# Redesigning a nanobody against mycothiol acetyltransferase

The target was a bacterial mycothiol acetyltransferase.

Target sequence: MVDAALRALTIREVRDEEAEALGRLMVAVYAGLEGFPTPEEQPAYYQMLARIADFREKPQARVLVAVEEGGALLGGVVYFGDMAAYGSGGSATRETKASGIRLLGVDPARRSLGVGRALTQACIDLAKASGNTQVILHTTQAMRTAWGLYERMGFARSEDLDFLQQGFPVFGFRLPLDADSRKEL

Starting nanobody, numbered sequentially along the chain: QVQLVESGGGLVQAGGSLRLSCAASGLTFSRYTMGWFRQAPGKEREFVAAISYLGRPFYADSVKGRFTISRDNSKNTQYLQMNSLKPEDTAVYYCAADSAIYTTLRSEFDYWGQGTQVTVSS

Folding the sequences together gives this model.
């Protein structure tokens, strides 16, 4: 009998043939968030979401997907090993020895499957393997599910990282990483 | 040419232990998630355990707490320590490799070994 916590899914880097489909998924997820800016309100942000796979071109950035058996996309996330490439407003891009997480999105029909946690954990594991000492992310109050997830995973509010995106409040978080035992690879 | 070679199988009494090894060649081992699947006669091949190339282990519920997966990148080898063995653990055990960070999906593993027999007598 297989434990429900061990899901039949895969976390990996996005493939070229999936890039457009991942972009469509991210646009749909974000456009469906109550209280989040719409495509009409922030067209450049949604163009960025539609082209999420292009983040692979940035130094030390990885675009991860969660897929189920048969290859259906369940969600995605962007990992940054170097905060200079993070692309956020505010002071976060000046942080050293820090990894960033942006653009977590999970198909709403599949949120109960732990996909968001799995994607976030993969980013944390990448950060540990790189030798960075913290993980930084930003979220908004419209992203209540992600906000709660980050708190349960040990991320803490860091007001020094907060900023306004065209008047919309964006809140920064940090997760300190344990340096006692780096995983060998 | 990628090769995965299992060893360490055999016959053991219930409650006993075995340690399986899988030596890999023809791939950059530190970039691969390594896994174990098993197949009993008349059954489909099922997930047992995996260890990501970032070092995080995953286990099927049926073996959690009894089996421990590990890897030694300097030897291009993964291991499965199997304790408290039960007759239900009798199967051919297959080493598998894939470049995903995490996968339990049989269809996602690109490379497979030939298998090693584990038989647990009551």
């Amino acid at each position: 009998m297989v434990d429900a916590a061990l899901r039949a899914l895969t976390i990996r880097e996005v493939r070229d043939e999936e890039a457009e489909a991942l972009g469509r998924l991210m646009v749909a997820v974000y456009a469906g968030l109550e209280g989040f800016p719409t495509p009409e309100e922030q067209p450049a942000y949604y163009q960025m979401l539609a082209r999420i796979a292009d983040f692979r071109e940035k130094p030390q950035a990885r675009v991860l997907v969660a897929v189920e058996e048969g290859g259906a996309l369940l969600g995605g996330v962007v990992y940054f090993g170097d905060m200079a490439a993070y692309g956020s407003g505010g002071s976060a891009t000046r942080e050293t020895k820090a990894s960033g997480i942006r653009l977590l999105g999970v198909d709403p029909a599949r949120r109960s499957l732990g996909v968001g946690r799995a994607l976030t954990q993969a980013c944390i594991d990448l950060a540990k393997a790189s030798g960075n000492t913290q993980v930084i992310l930003h979220t908004t109050q419209a992203m209540r599910t992600a906000w709660g997830l980050y708190e349960r995973m040990g991320f803490a509010r860091s007001e020094d990282l907060d900023f306004l995106q065209q008047g919309f409040p964006v809140f920064g978080f940090r997760l300190p990483l344990d340096a006692d035992s780096r995983k060998e690879l | 040419q990628v090769q995965l070679v299992e060893s360490g199988g055999g016959l053991v009494q219930a409650g006993g232990s075995l340690r399986l090894s899988c030596a890999a060649s023809g791939l950059t081992f530190s970039r691969y998630t390594m896994g174990w699947f098993r197949q009993a006669p008349g059954k489909e091949r099922e997930f047992v355990a995996a260890i990501s190339y970032l070092g995080r282990p995953f286990y099927a519920d049926s073996v959690k707490g009894r089996f421990t997966i590990s890897r030694d990148n300097s030897k291009n080898t993964q291991y499965l320590q199997m304790n408290s063995l039960k007759p239900e653990d009798t199967a051919v055990y297959y080493c598998a490799a894939d470049s995903a960070i995490y996968t339990t999906l049989r269809s996602e593993f690109d490379y497979w070994g030939q298998g090693t027999q584990v038989t647990v007598s009551s």

Every structure and binding outcome here was predicted by computation, and none came from an experiment.

## L105→F

Our first design carried L105→F in the binder's CDR3, and it was far inferior to the starting sequence by the score. The leucine had rested against target A8, L9, E68 and E69. With phenylalanine, the nanobody could not be placed reliably, so we had no new contacts to inspect. The starting sequence remained the parent.

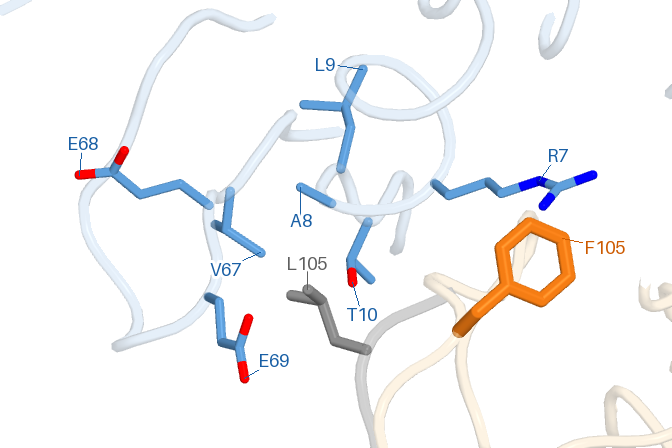
Binder L105→F near target A8, L9, E68 and E69, with the old side chain gray, the new one orange and target residues blue. Here and below, any dashes link polar atoms that lie close in one sampled model; some don't hold up in repeat predictions, and the text doesn't count them.

## S99→R

The CDR3 substitution S99→R was computed to be favorable, and this design became the parent. Neither serine nor arginine made lasting contact with the target, and binder E108 lost its salt bridge to target R15. The contacts therefore did not explain the gain.

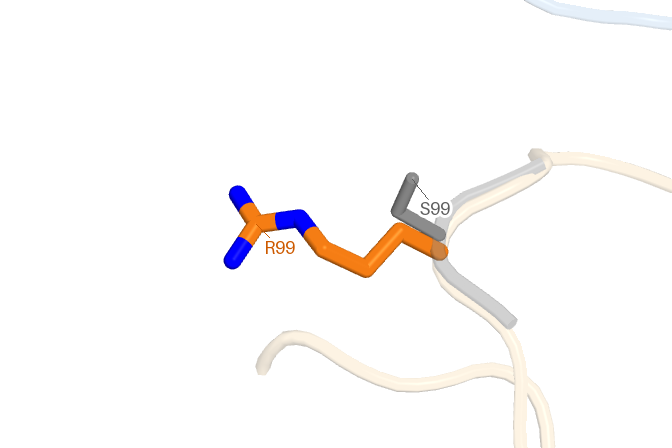
Binder S99→R, with no target residue near enough to draw.

## L105→F

With R99 in place, L105→F was predicted to bind far more weakly and was dropped. The parent's leucine lay against target A8, L9 and E69, whereas the variant had no dependable binding arrangement. Perhaps this version of the loop could not accommodate the ring.

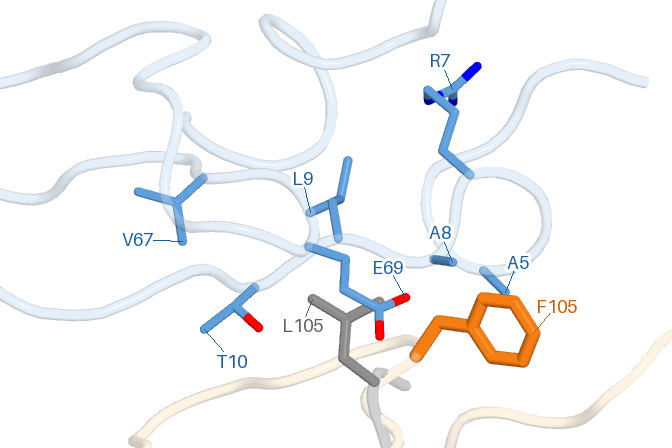
Binder L105→F, laid onto the parent's pose, near target A8, L9 and E69.

## T103→S

Next in CDR3 came T103→S, computed to be strongly unfavorable. Threonine had both hydrogen-bonded to target T10 and packed against it. Serine retained the hydroxyl but lacked the methyl group, and no convincing complex emerged. This parent may have relied on the branched side chain to steady its loop.

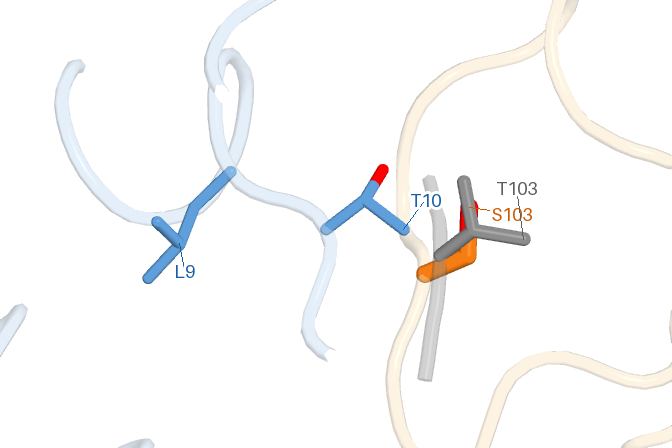
Binder T103→S beside target L9 and T10.

## L54→W

Over in CDR2, L54→W gave a design that was far inferior by the score. Leucine had sat against D125 and L126 on a target helix. With tryptophan the binder's position became uncertain, possibly because the indole was too bulky for that surface.

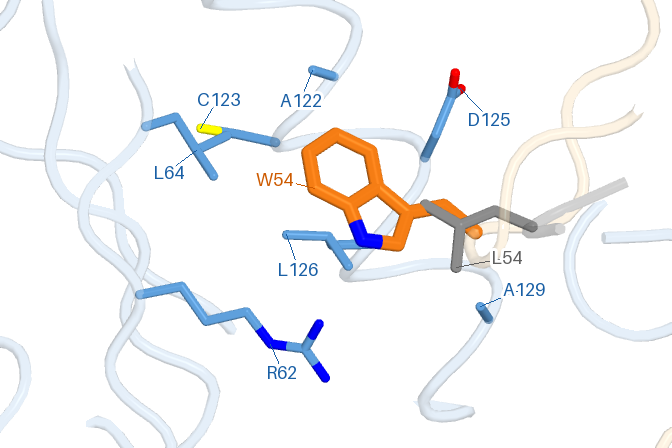
Binder L54→W near target R62, D125, L126 and A129.

## T103→Y

Predicted binding weakened sharply with T103→Y. Where threonine had offered target T10 a hydrogen bond and close packing, tyrosine yielded no trustworthy placement. Its hydroxyl sits much farther from the backbone, which probably made it a poor stand-in at such short range.

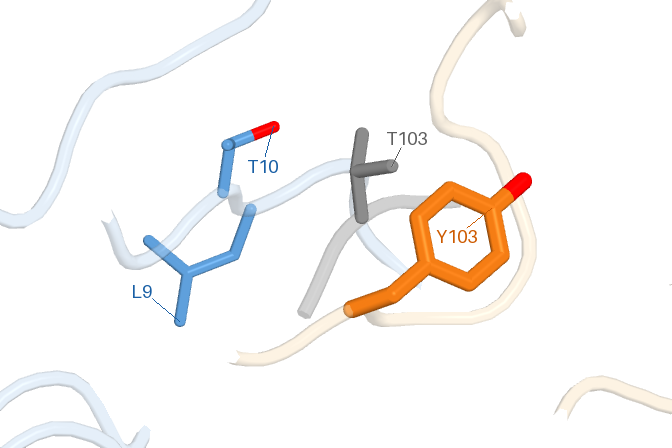
Binder T103→Y beside target L9 and T10.

## I101→L

The CDR3 substitution I101→L was computed to be highly unfavorable. Isoleucine had touched target L64 while its backbone hydrogen-bonded to that of target I11, on a strand. The leucine variant could not be positioned with confidence. Isoleucine's branch near the backbone favors an extended chain, so moving that branch may have undermined the pairing.

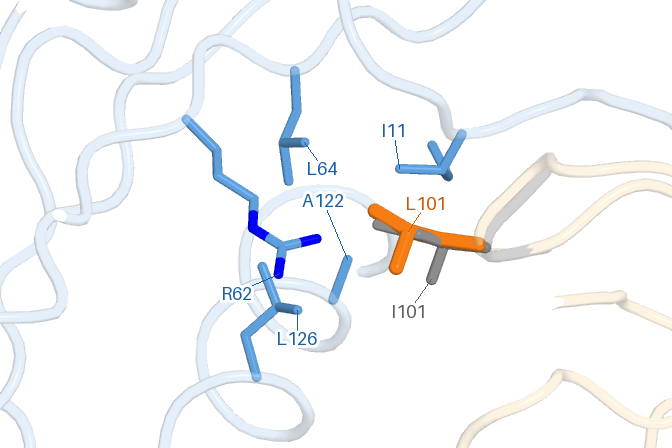
Binder I101→L near target I11, L64 and A122.

## D98→G

With D98→G, near the base of CDR3, the nanobody was predicted to bind more tightly. The new parent thus carried G98 and R99. Neither aspartate nor glycine consistently reached the target, but binder E108 regained its packing against target T10 and its salt bridge to target R15. The benefit was plausibly indirect, with glycine letting the loop settle differently.

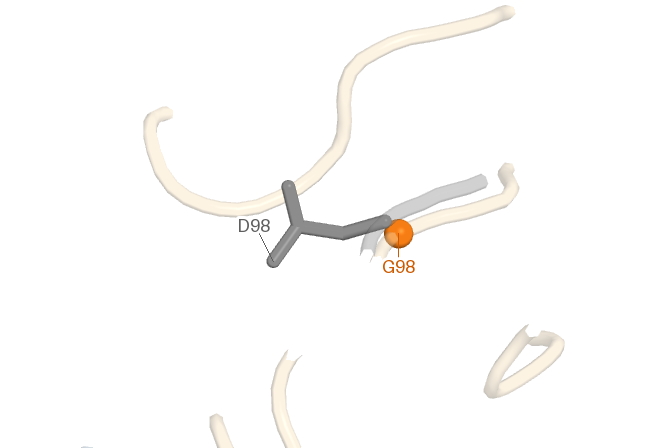
Binder D98→G, with no target residue close enough to show.

## E108→L

Farther along CDR3, E108→L was inferior by the score. Glutamate had leaned on target T10 and paired with the positive charge of target R15, whereas leucine only grazed both. Binder I101 gained packing against target I11, but that apparently did not repay the lost salt bridge and packing. The parent kept its glutamate.

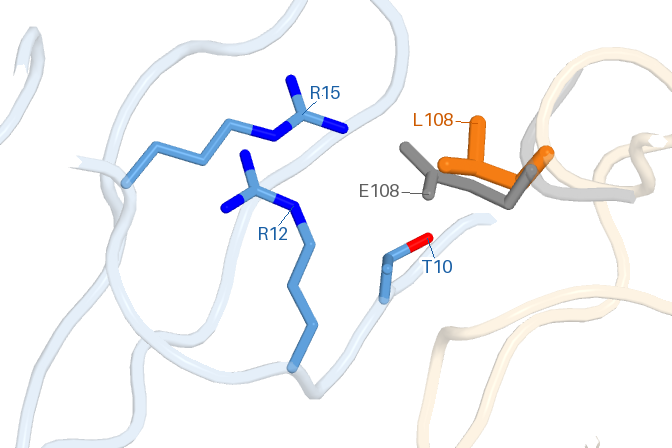
Binder E108→L near target T10, R12 and R15.

## L105→F

On the parent carrying G98 and R99, L105→F was superior by the score and was carried forward. Leucine here had contacted target A8 and E69, and the broader ring extended that reach to target L9, T10 and E68. Binder F58 also came against target L6, while binder T104 lost its hydrogen bond to the backbone of target R7.

Recall how poorly this substitution had fared before. The only sequence difference from its previous appearance was G98, which suggested that glycine gave the loop the freedom to seat the ring.

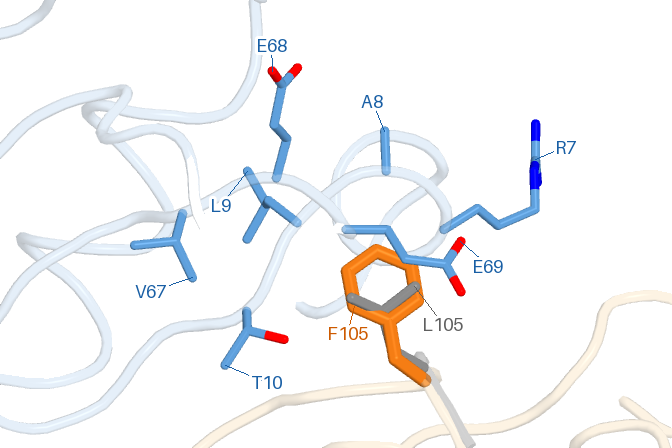
Binder L105→F near target A8, L9, T10, E68 and E69.

## T103→S

On the new parent, T103→S left predicted binding essentially unchanged and was not adopted. Serine preserved both the hydrogen bond and the packing with target T10. Binder Y102 shifted from target A122 and D125 toward target R7 and L9, and binder F58 left target L6. The methyl group, seemingly important earlier, appeared dispensable in this background.

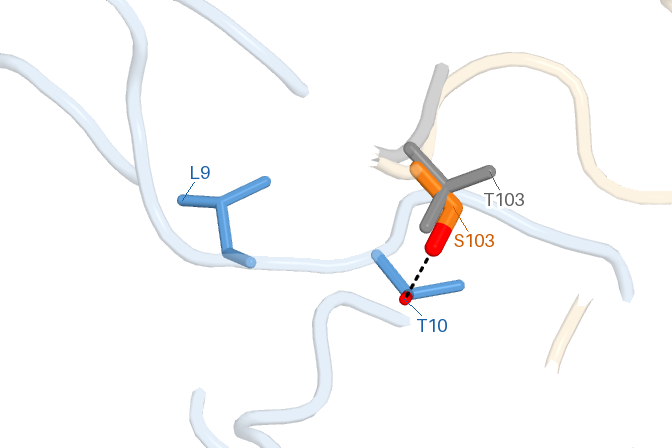
Binder T103→S next to target L9 and T10.

## F105→N

The substitution F105→N was computed to be roughly neutral, so phenylalanine stayed. Of the target patch that the ring had covered, asparagine retained only E69. Binder F58 lost target L6, and binder Y102 traded target A122 and D125 for target L9.

The contacts did not explain why this cost so little. Still, a small polar residue did about as well, so we could not call the ring's broad packing essential.

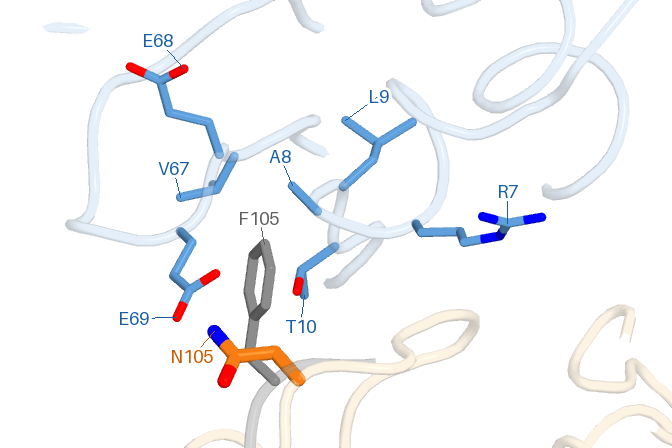
Binder F105→N near target A8, L9, T10, E68 and E69.

## T103→H

The design with T103→H was predicted to bind much more weakly. Histidine merely brushed target T10, giving up threonine's hydrogen bond and packing. Next door, binder T104 moved its hydrogen bond from the backbone of target L6 to that of target R7, and packed there too. The larger side chain may have nudged this stretch of loop out of position.

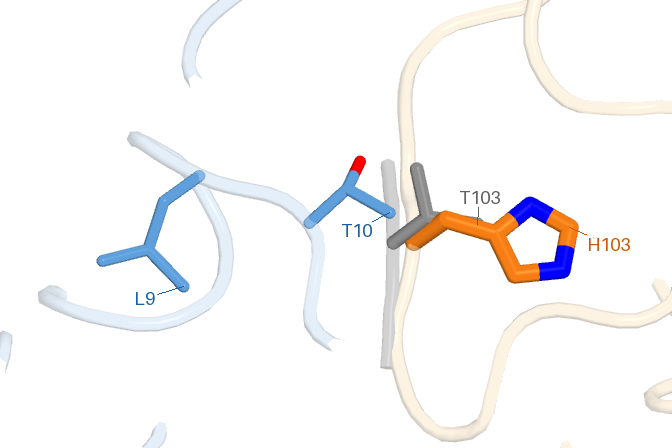
Binder T103→H beside target L9 and T10.

## A100→I

By the score, the CDR3 substitution A100→I was far inferior. Alanine had scarcely reached target T10, I11 and R12, and isoleucine did pack against T10 and R12. But consider the cost. Binder Y102 left target A122 and D125 for target R7 and L9, and binder T104 lost its hydrogen bond to the backbone of target L6.

Extra bulk against the strand may have displaced the loop. Similar Y102 shifts had occurred in neutral designs, so that movement alone was an unlikely cause.

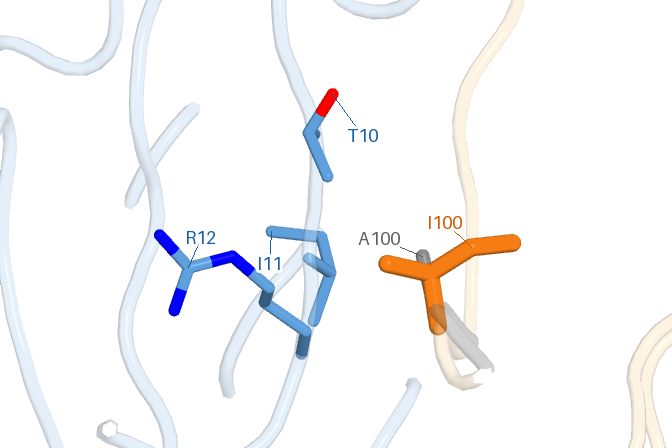
Binder A100→I beside target T10, I11 and R12.

## Y102→V

Also in CDR3, Y102→V was computed to be unfavorable. Valine kept the backbone pairing with target I11 and the packing against target L6 and I11. It lacked tyrosine's contact with target A122 and hydrogen bond to target D125, and binder T104 lost its bond to the backbone of target L6. Tyrosine's length and hydroxyl probably helped it span the target's strand and helix.

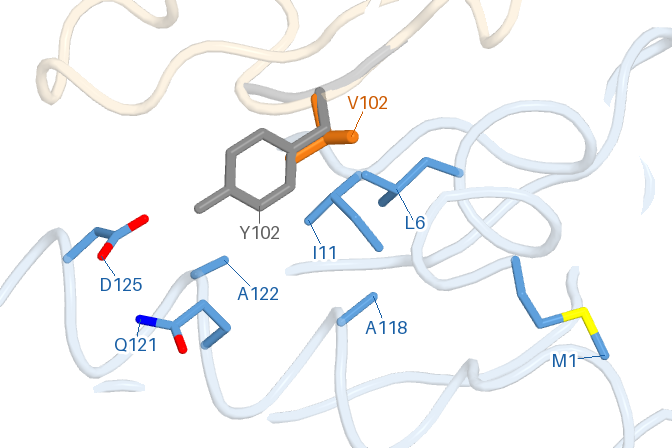
Binder Y102→V among target L6, I11, A122 and D125.

## T103→P

Weaker binding was predicted for T103→P, and the parent stood. Proline, which has no hydroxyl, lost threonine's hydrogen bond to target T10 and hardly touched that residue. That loss likely contributed, perhaps along with proline's constraint on the backbone.

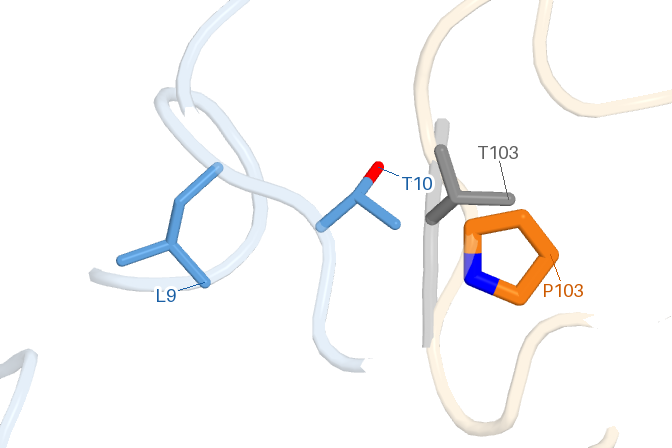
Binder T103→P beside target L9 and T10.

## D98→G, S99→R and L105→F together

The best design combined these three substitutions. It was far superior to the start by the score, and its interface was predicted with confidence.

Final sequence: QVQLVESGGGLVQAGGSLRLSCAASGLTFSRYTMGWFRQAPGKEREFVAAISYLGRPFYADSVKGRFTISRDNSKNTQYLQMNSLKPEDTAVYYCAAGRAIYTTFRSEFDYWGQGTQVTVSS

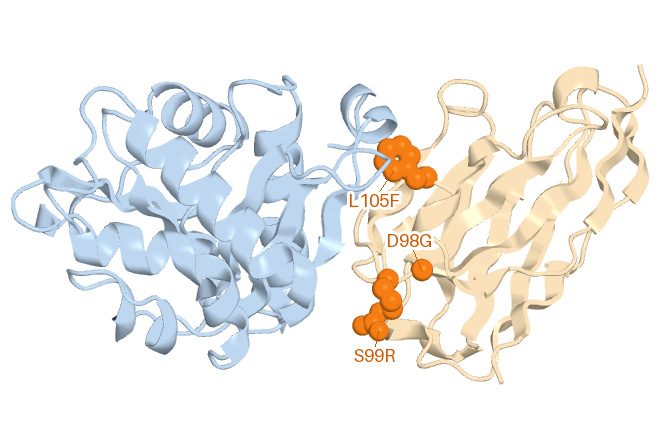
The whole final complex, with the target pale blue, the binder pale orange and the side chains that differ from the start as orange spheres.

So what did this target want from a binder? The predictions favored a CDR3 running along the target's T10–R12 strand, with binder I101 and Y102 pairing with the backbone of target I11. They preferred isoleucine's hydrophobic, β-branched shape at binder position 101, tyrosine's reach at 102 and a small hydroxyl-bearing side chain at 103, where threonine was more dependable than serine. They also favored a small residue at 100 and an acid at 108, facing target R12 and R15.

Around that core, binder L54 lay against the target helix, and binder T104 and F58 met target L6. Binder R56 and D61 formed modelled salt bridges with target D125 and R7, respectively. Of these supporting positions, only 54 was varied.

The predictions argued against added bulk at binder positions 54 and 100, leucine at 101 or 108, valine at 102, and aromatic residues or proline at 103. They rewarded G98 and R99, although neither steadily touched the target. Position 105 depended on context: phenylalanine was favored only once G98 was present, and asparagine then served about as well.